Nanobody substitutions against the glutaredoxin-like protein NrdH

Target, bacterial glutaredoxin-like protein NrdH: MTAINIKSARVVIYTTLRCPHCQHLKRWLKRNKVPFLDFNVGKPGKMQKQFFEIGGQTVPLIVIGSNKFVGFNPNQLKKVLQREGLL

Starting nanobody, numbered sequentially along the chain: EVQLVESGGGLVQPGGSLRLSCAASGRTSSIIDMGWFRQAPGQEREFVALIIISTGRTDYSDSAKGRFTISRDNAKNTVYLQMNSLKPEDTGVYFCAALVSGPFNRFYWGQGTQVTVSS

Structure prediction before any mutation:
Amino acid sequence: MTAINIKSARVVIYTTLRCPHCQHLKRWLKRNKVPFLDFNVGKPGKMQKQFFEIGGQTVPLIVIGSNKFVGFNPNQLKKVLQREGLL
Amino acid sequence: EVQLVESGGGLVQPGGSLRLSCAASGRTSSIIDMGWFRQAPGQEREFVALIIISTGRTDYSDSAKGRFTISRDNAKNTVYLQMNSLKPEDTGVYFCAALVSGPFNRFYWGQGTQVTVSS
Repeated sequence: MTAINIKSARVVIYTTLRCPHCQHLKRWLKRNKVPFLDFNVGKPGKMQKQFFEIGGQTVPLIVIGSNKFVGFNPNQLKKVLQREGLL
Repeated sequence: EVQLVESGGGLVQPGGSLRLSCAASGRTSSIIDMGWFRQAPGQEREFVALIIISTGRTDYSDSAKGRFTISRDNAKNTVYLQMNSLKPEDTGVYFCAALVSGPFNRFYWGQGTQVTVSS
């Protein structure tokens, strides 16, 4: 179940509502036509639990394969996506 | 930054009650919500209760509903967890958490307070 979802979506992001950097990240990914799953972690539940289990503290958190990135750094994100064949 | 300090844990018999406190300091005006999580040995942390600071709205895990009540002190940046009808499965370390707004939104955690429910 969870592993199948991770495998299907090569980019997973963890966000909250009212998060300007989260909004910028989502806009950038859409503009560059990068598919992603957006897990809202502002509310208790399965996605928030998963976020904490992987050591999440700050949003946005971006997970691509085994790579985790906190915040939104377009240059770093572009390089990782190109390396993974997603951009 | 925000600091959270829990207190009120202890040893109690099944059916007993405890009241946990969590005092927040630092950039407390930026706190969006505060809540409680718990962790038994060998288990992942699990959600217990939260309160949204701006509205006072609360939410509870299924295991906490009807037994636990989260509340806040209007004059201080302190939240409480009243735990009634305690069971051995409630044993664990109880952590206070706060979601804080800033350049990035961030979760802050206290050091935890031990609750042991044992006959």

All structures and binding effects here were computed, and however plausible, they remain unmeasured predictions.

Following Arg106Tyr and Phe107Asn in the nanobody's CDR3, the complex was predicted to be far less stable, and no reliable binding arrangement emerged. Arg106 had hydrogen-bonded to target Gln57, while Phe107 had rested against target Val41, Phe51 and Phe52. A small polar asparagine probably suited that hydrophobic patch poorly, though the substitutions were not tested separately.

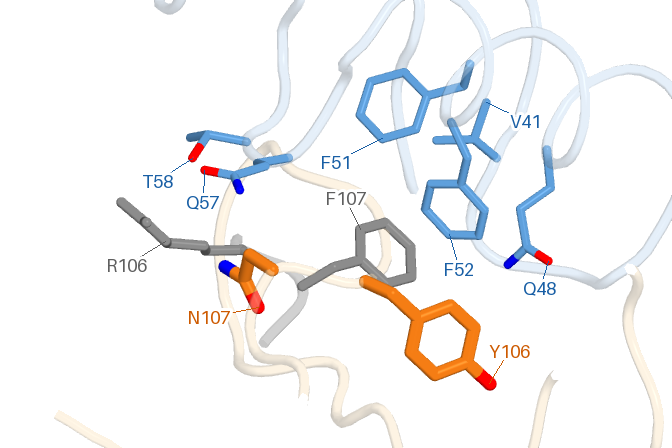
Arg106Tyr and Phe107Asn overlaid on the earlier pose near Val41, Phe51, Phe52 and Gln57, with old side chains gray, new ones orange and target residues blue. The close-ups each come from a single predicted structure, whose polar contacts are dashed; only those that persist from model to model count as bonds in the text.

Given Pro103Leu and Asn105Asp in CDR3, the model expected improved binding. Pro103 had made a backbone hydrogen bond to target His21; leucine bonded there too and also lay against target Pro20 and His21. Asp105 kept asparagine's hydrogen bonds to target Thr16 and the Val59 backbone, and fitted closely against Thr16 and Cys19. Either substitution could have supplied the gain, and both entered the working design.

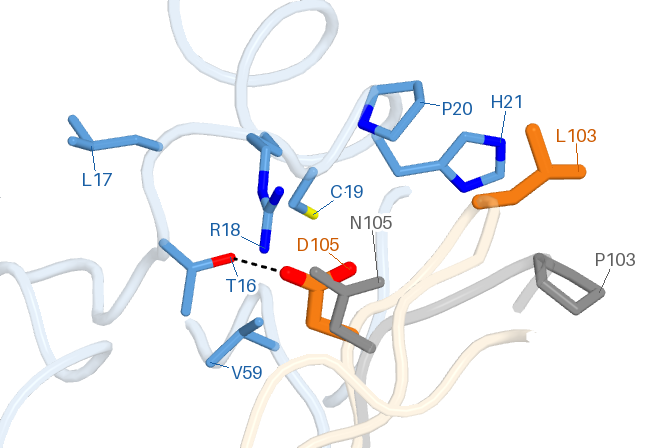
Pro103Leu and Asn105Asp beside target Thr16, Cys19, Pro20, His21 and Val59.

Incorporating Asp33Leu in CDR1 sharply reduced predicted affinity and left the nanobody's placement uncertain. Asp33 had only grazed target Gly42, so lost contacts did not explain the result. A branched hydrophobic group may have been unwelcome beside the exposed backbone of that target loop.

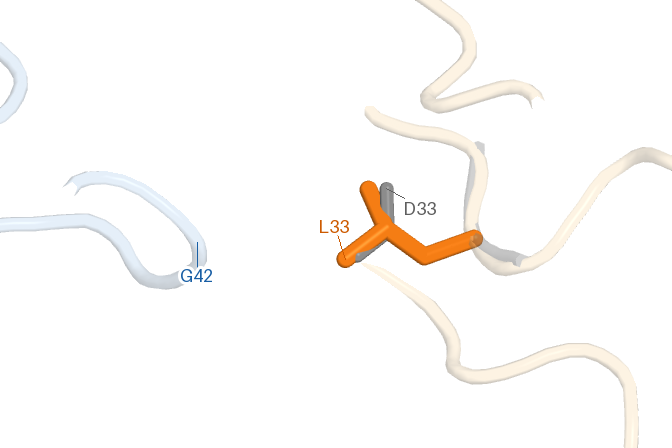
Asp33Leu overlaid on the earlier pose beside target Gly42.

Against NrdH, Leu50Asn in CDR2 with Leu99Arg in CDR3 made for a much worse predicted binder, with no dependable docking. Leu50 had leaned on target Pro44, and Leu99 had brushed target Gly42. Both substitutions replaced a hydrophobic side chain with one that is costly to shield from water, and either could have been responsible.

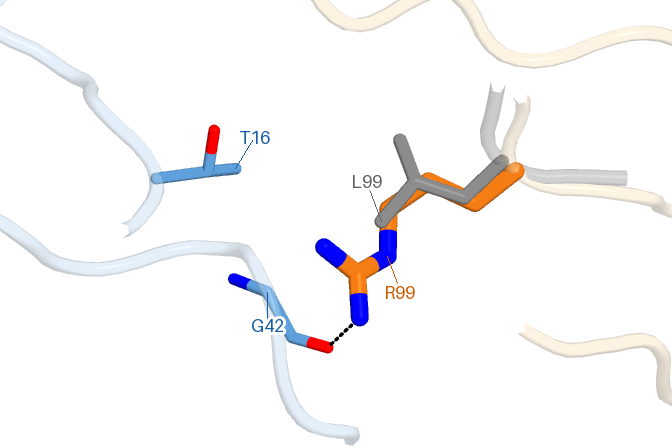
Leu99Arg with target Thr16 and Gly42.

Following Asp105Tyr and Arg106Gln, the modelled complex was far less stable and its geometry unresolved. Asp105 had sat snugly against target Thr16 and Cys19, and Arg106 had hydrogen-bonded to target Gln57. Tyrosine may have been too bulky for aspartate's site, although its effect could not be separated from the glutamine's.

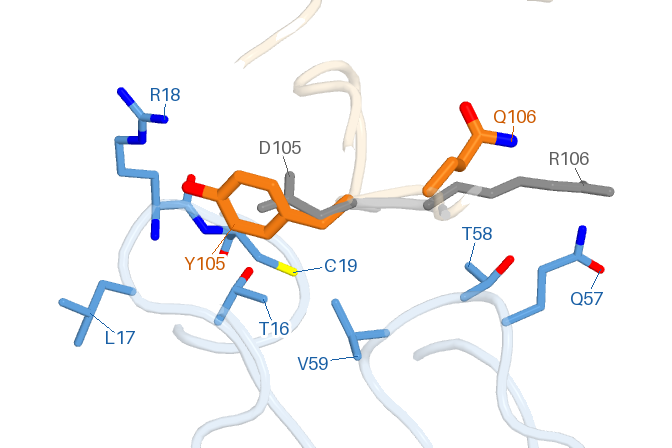
Asp105Tyr and Arg106Gln overlaid on the earlier pose near target Thr16, Cys19, Gln57 and Val59.

Given Leu50Tyr, expected binding was essentially unaltered. Tyrosine covered target Pro44 as leucine had, suggesting that an aromatic or aliphatic surface could serve against the proline ring. The working design kept Leu50.

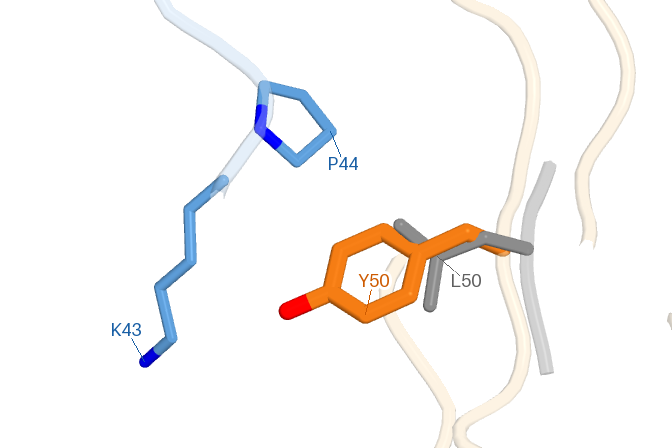
Leu50Tyr beside target Lys43 and Pro44.

Incorporating Leu50Ile and Asp105Ala greatly lowered predicted affinity, and the model could not place the nanobody with confidence. Isoleucine kept the hydrophobic character that had suited target Pro44, whereas alanine could not make aspartate's side-chain hydrogen bond to target Thr16. That made Asp105Ala the likelier cause, though isoleucine's different branching might also have mattered.

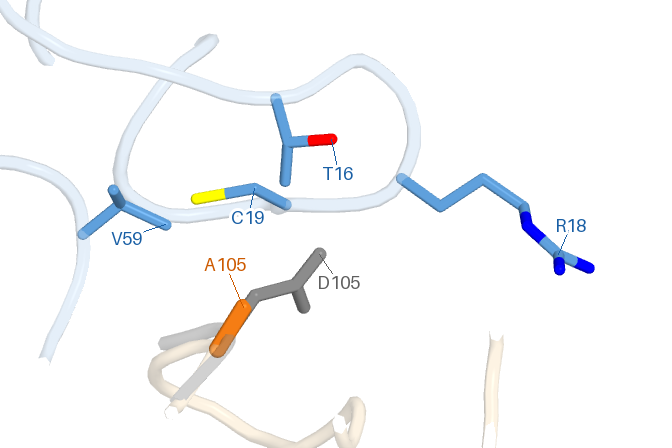
Asp105Ala with target Thr16, Arg18, Cys19 and Val59.

Against the target, Phe107Trp made for a better predicted binder. In the working design, Phe107 had touched target Phe51 and Phe52; tryptophan also reached Val41 and Val59 and retained the backbone pairing with Gln57. The larger ring probably filled the hydrophobic patch more completely, outweighing looser contact between the nanobody's Asp105 and target Thr16 and Cys19. Trp107 was carried forward.

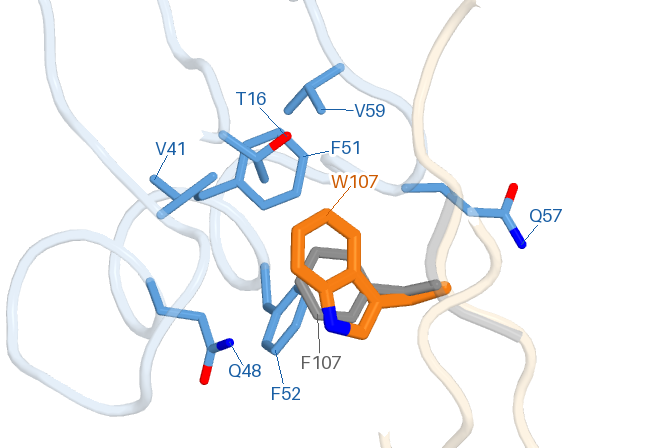
Phe107Trp among target Val41, Phe51, Phe52, Gln57 and Val59.

Following Asp33Ile and Gly102Tyr, the computed complex was much less stable, without a trustworthy binding position. Asp33 and CDR3's Gly102 had made only glancing contact with target Gly42 and Pro20, respectively. Isoleucine may have repeated leucine's problem at position 33, or replacing the flexible glycine may have distorted CDR3.

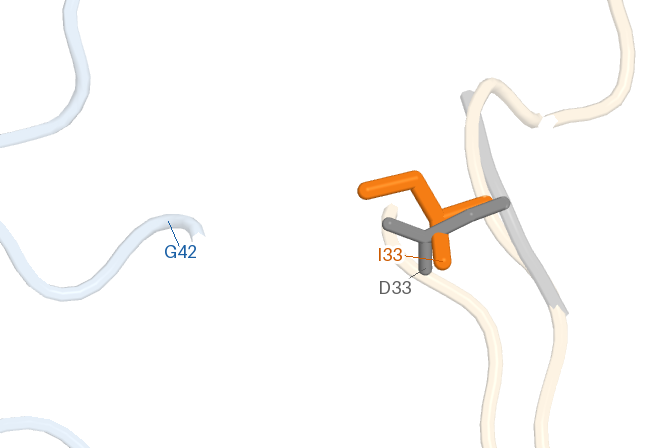
Asp33Ile overlaid on the earlier pose beside target Gly42.

Given Leu99Asp, the model expected severely diminished binding and settled on no reliable arrangement. Leu99's faint contact with target Gly42 could hardly account for this. As arginine there had also accompanied a large loss, the leucine may have supported the CDR3 loop in a setting unsuited to charge.

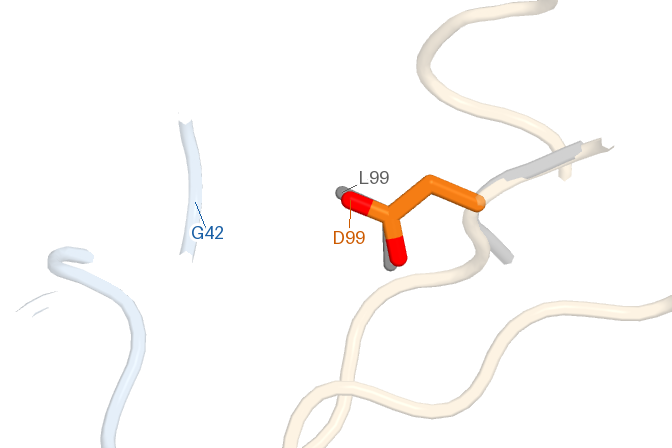
Leu99Asp overlaid on the earlier pose beside target Gly42.

Incorporating Leu103Phe reduced predicted affinity. Phenylalanine still touched and hydrogen-bonded to target His21 but gave up leucine's contact with Pro20, and the nanobody's Asp105 lost its hydrogen bond to target Thr16. The rigid ring apparently fitted less well and disturbed the neighbouring part of the loop.

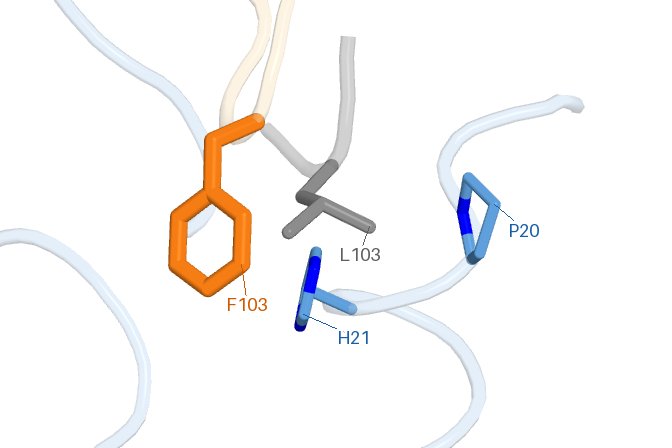
Leu103Phe beside target Pro20 and His21.

Against NrdH, Phe104Gln in CDR3 made for a better binder in the prediction. In the working design, Phe104 had lain against target Thr58 alone, while glutamine met both Thr58 and His21. A flexible polar side chain plausibly suited these polar neighbours better than an aromatic ring. Gln104 joined the working design.

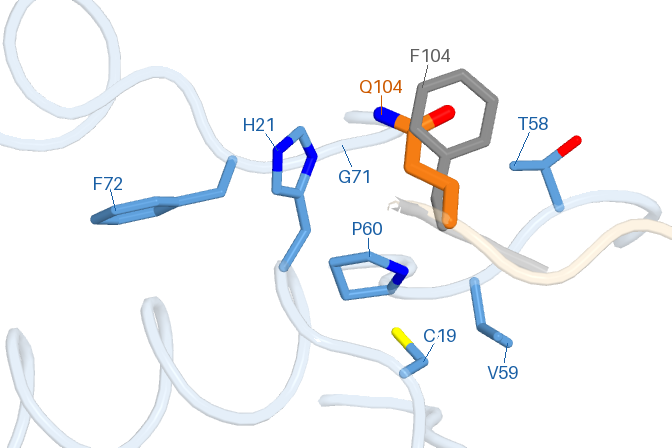
Phe104Gln among target His21, Thr58, Val59 and Gly71.

Following Gln104Ser, the modelled complex was about equally stable. Serine traded glutamine's close fit against target His21 and Thr58 for hydrogen bonds to His21 and the Val59 backbone. Polarity thus seemed to matter more than length here, and Gln104 stayed.

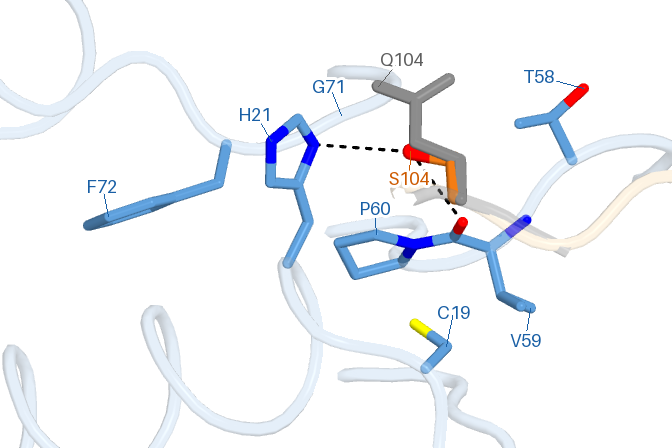
Gln104Ser among target His21, Thr58, Val59 and Gly71.

Given Arg106His, the model expected much the same binding. By this stage Arg106 rested against target Gln57 without a hydrogen bond. Histidine preserved that contact and added a hydrogen bond to target Thr58, which brought no clear benefit, so the arginine remained.

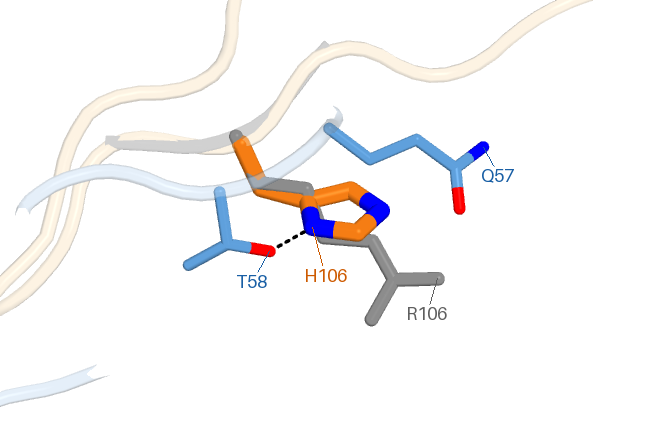
Arg106His beside target Gln57 and Thr58.

Incorporating Asp33Lys did not appreciably alter predicted affinity, and it was not adopted. Where aspartate had skimmed target Gly42, lysine lay against it and hydrogen-bonded to its backbone. The nanobody's Phe37 gained contact with target Gln48, while Trp107 picked up Gly42 and a hydrogen bond to the Val41 backbone but lost close contact with Val41 and Phe51 and a hydrogen bond to Gln57. These changes may have cancelled out. Position 33 evidently accepted either charge, unlike hydrophobic leucine.

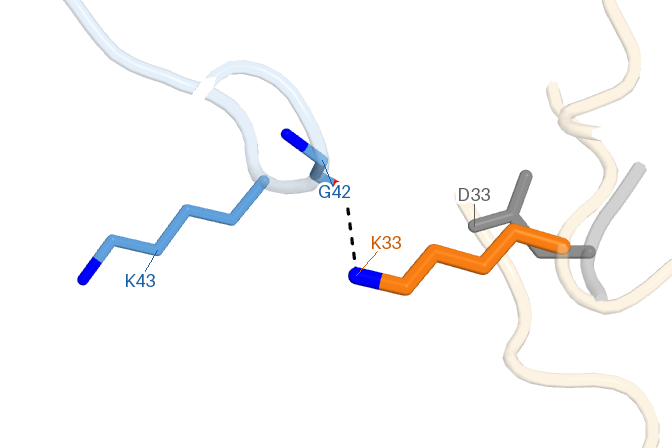
Asp33Lys beside target Gly42 and Lys43.

Against the target, Arg106Lys made for an essentially unchanged predicted binder. Lysine lay along target Gln57 as arginine had, suggesting that the guanidinium group was dispensable. The working design retained Arg106.

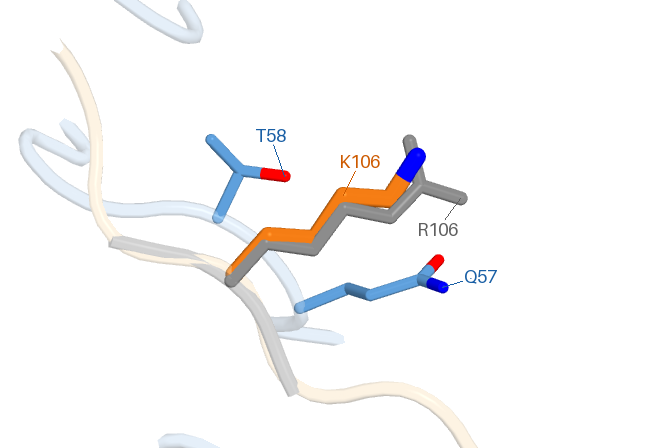
Arg106Lys beside target Gln57 and Thr58.

Following Leu103Pro and Asp105Ser, the complex was predicted to be far less stable. The backbone hydrogen bonds to target His21 and Val59 survived, but proline missed Pro20 and serine neither touched nor bonded to Thr16. The nanobody's Trp107 also lost its contact with target Val59 and a hydrogen bond to Gln57. Backbone pairing alone seemed insufficient, though neither substitution could be singled out.

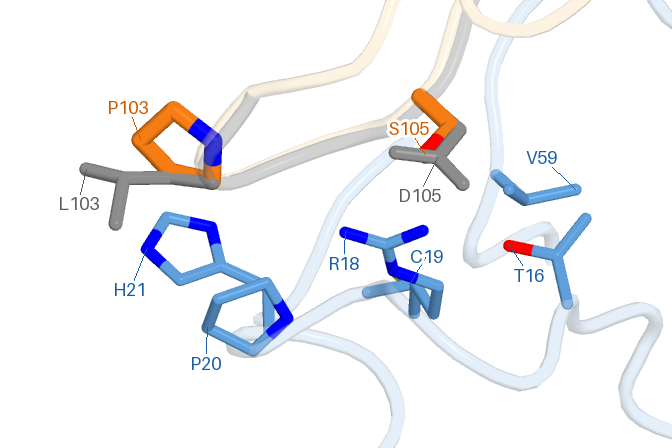
Leu103Pro and Asp105Ser near target Thr16, Cys19, Pro20, His21 and Val59.

Given Leu103Met, expected binding was about the same. Methionine reproduced leucine's contacts with target Pro20 and His21, including the backbone hydrogen bond, consistent with a preference for a flexible, nonaromatic hydrophobic side chain. Leu103 was kept.

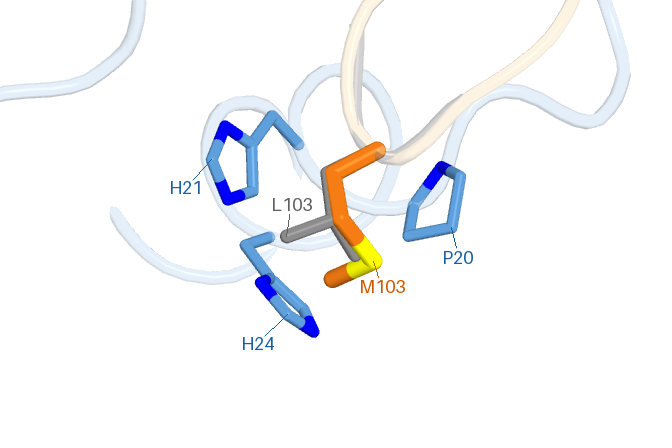
Leu103Met beside target Pro20, His21 and His24.

The best design overall carried Pro103Leu, Phe104Gln, Asn105Asp and Phe107Trp, all in CDR3. It was predicted to bind far better than the starting nanobody, with a confidently modelled interface.

Its sequence: EVQLVESGGGLVQPGGSLRLSCAASGRTSSIIDMGWFRQAPGQEREFVALIIISTGRTDYSDSAKGRFTISRDNAKNTVYLQMNSLKPEDTGVYFCAALVSGLQDRWYWGQGTQVTVSS

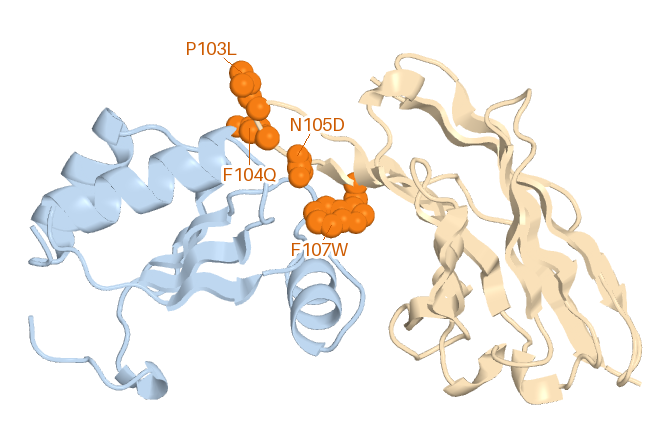
The whole final complex, with the target pale blue, the nanobody pale orange and side chains that differ from the start as orange spheres.

The predictions favored a binder whose CDR3 residues 103 to 107 carried the interface, pairing their backbone with target His21, Val59 and Gln57. Position 103 did best with leucine or methionine against target Pro20 and His21, and position 104 with polar glutamine or serine near His21 and Thr58. Position 105 favored a compact side chain able to hydrogen-bond to target Thr16, aspartate in the best design. Position 106 accepted arginine, lysine or histidine beside target Gln57, while position 107 favored tryptophan against target Val41, Phe51, Phe52 and Val59. Around this loop, the nanobody's Phe37 and Trp109 covered target Phe52, and Phe47 with leucine or tyrosine at position 50 covered target Pro44.

The predictions argued against phenylalanine at nanobody positions 103 and 104, leucine at 33 and aspartate at 99, even though the last two positions scarcely met the target. Tyrosine, alanine or serine at 105, asparagine at 107, isoleucine at 33 and arginine at 99 also warranted caution, although each was tried only alongside another substitution.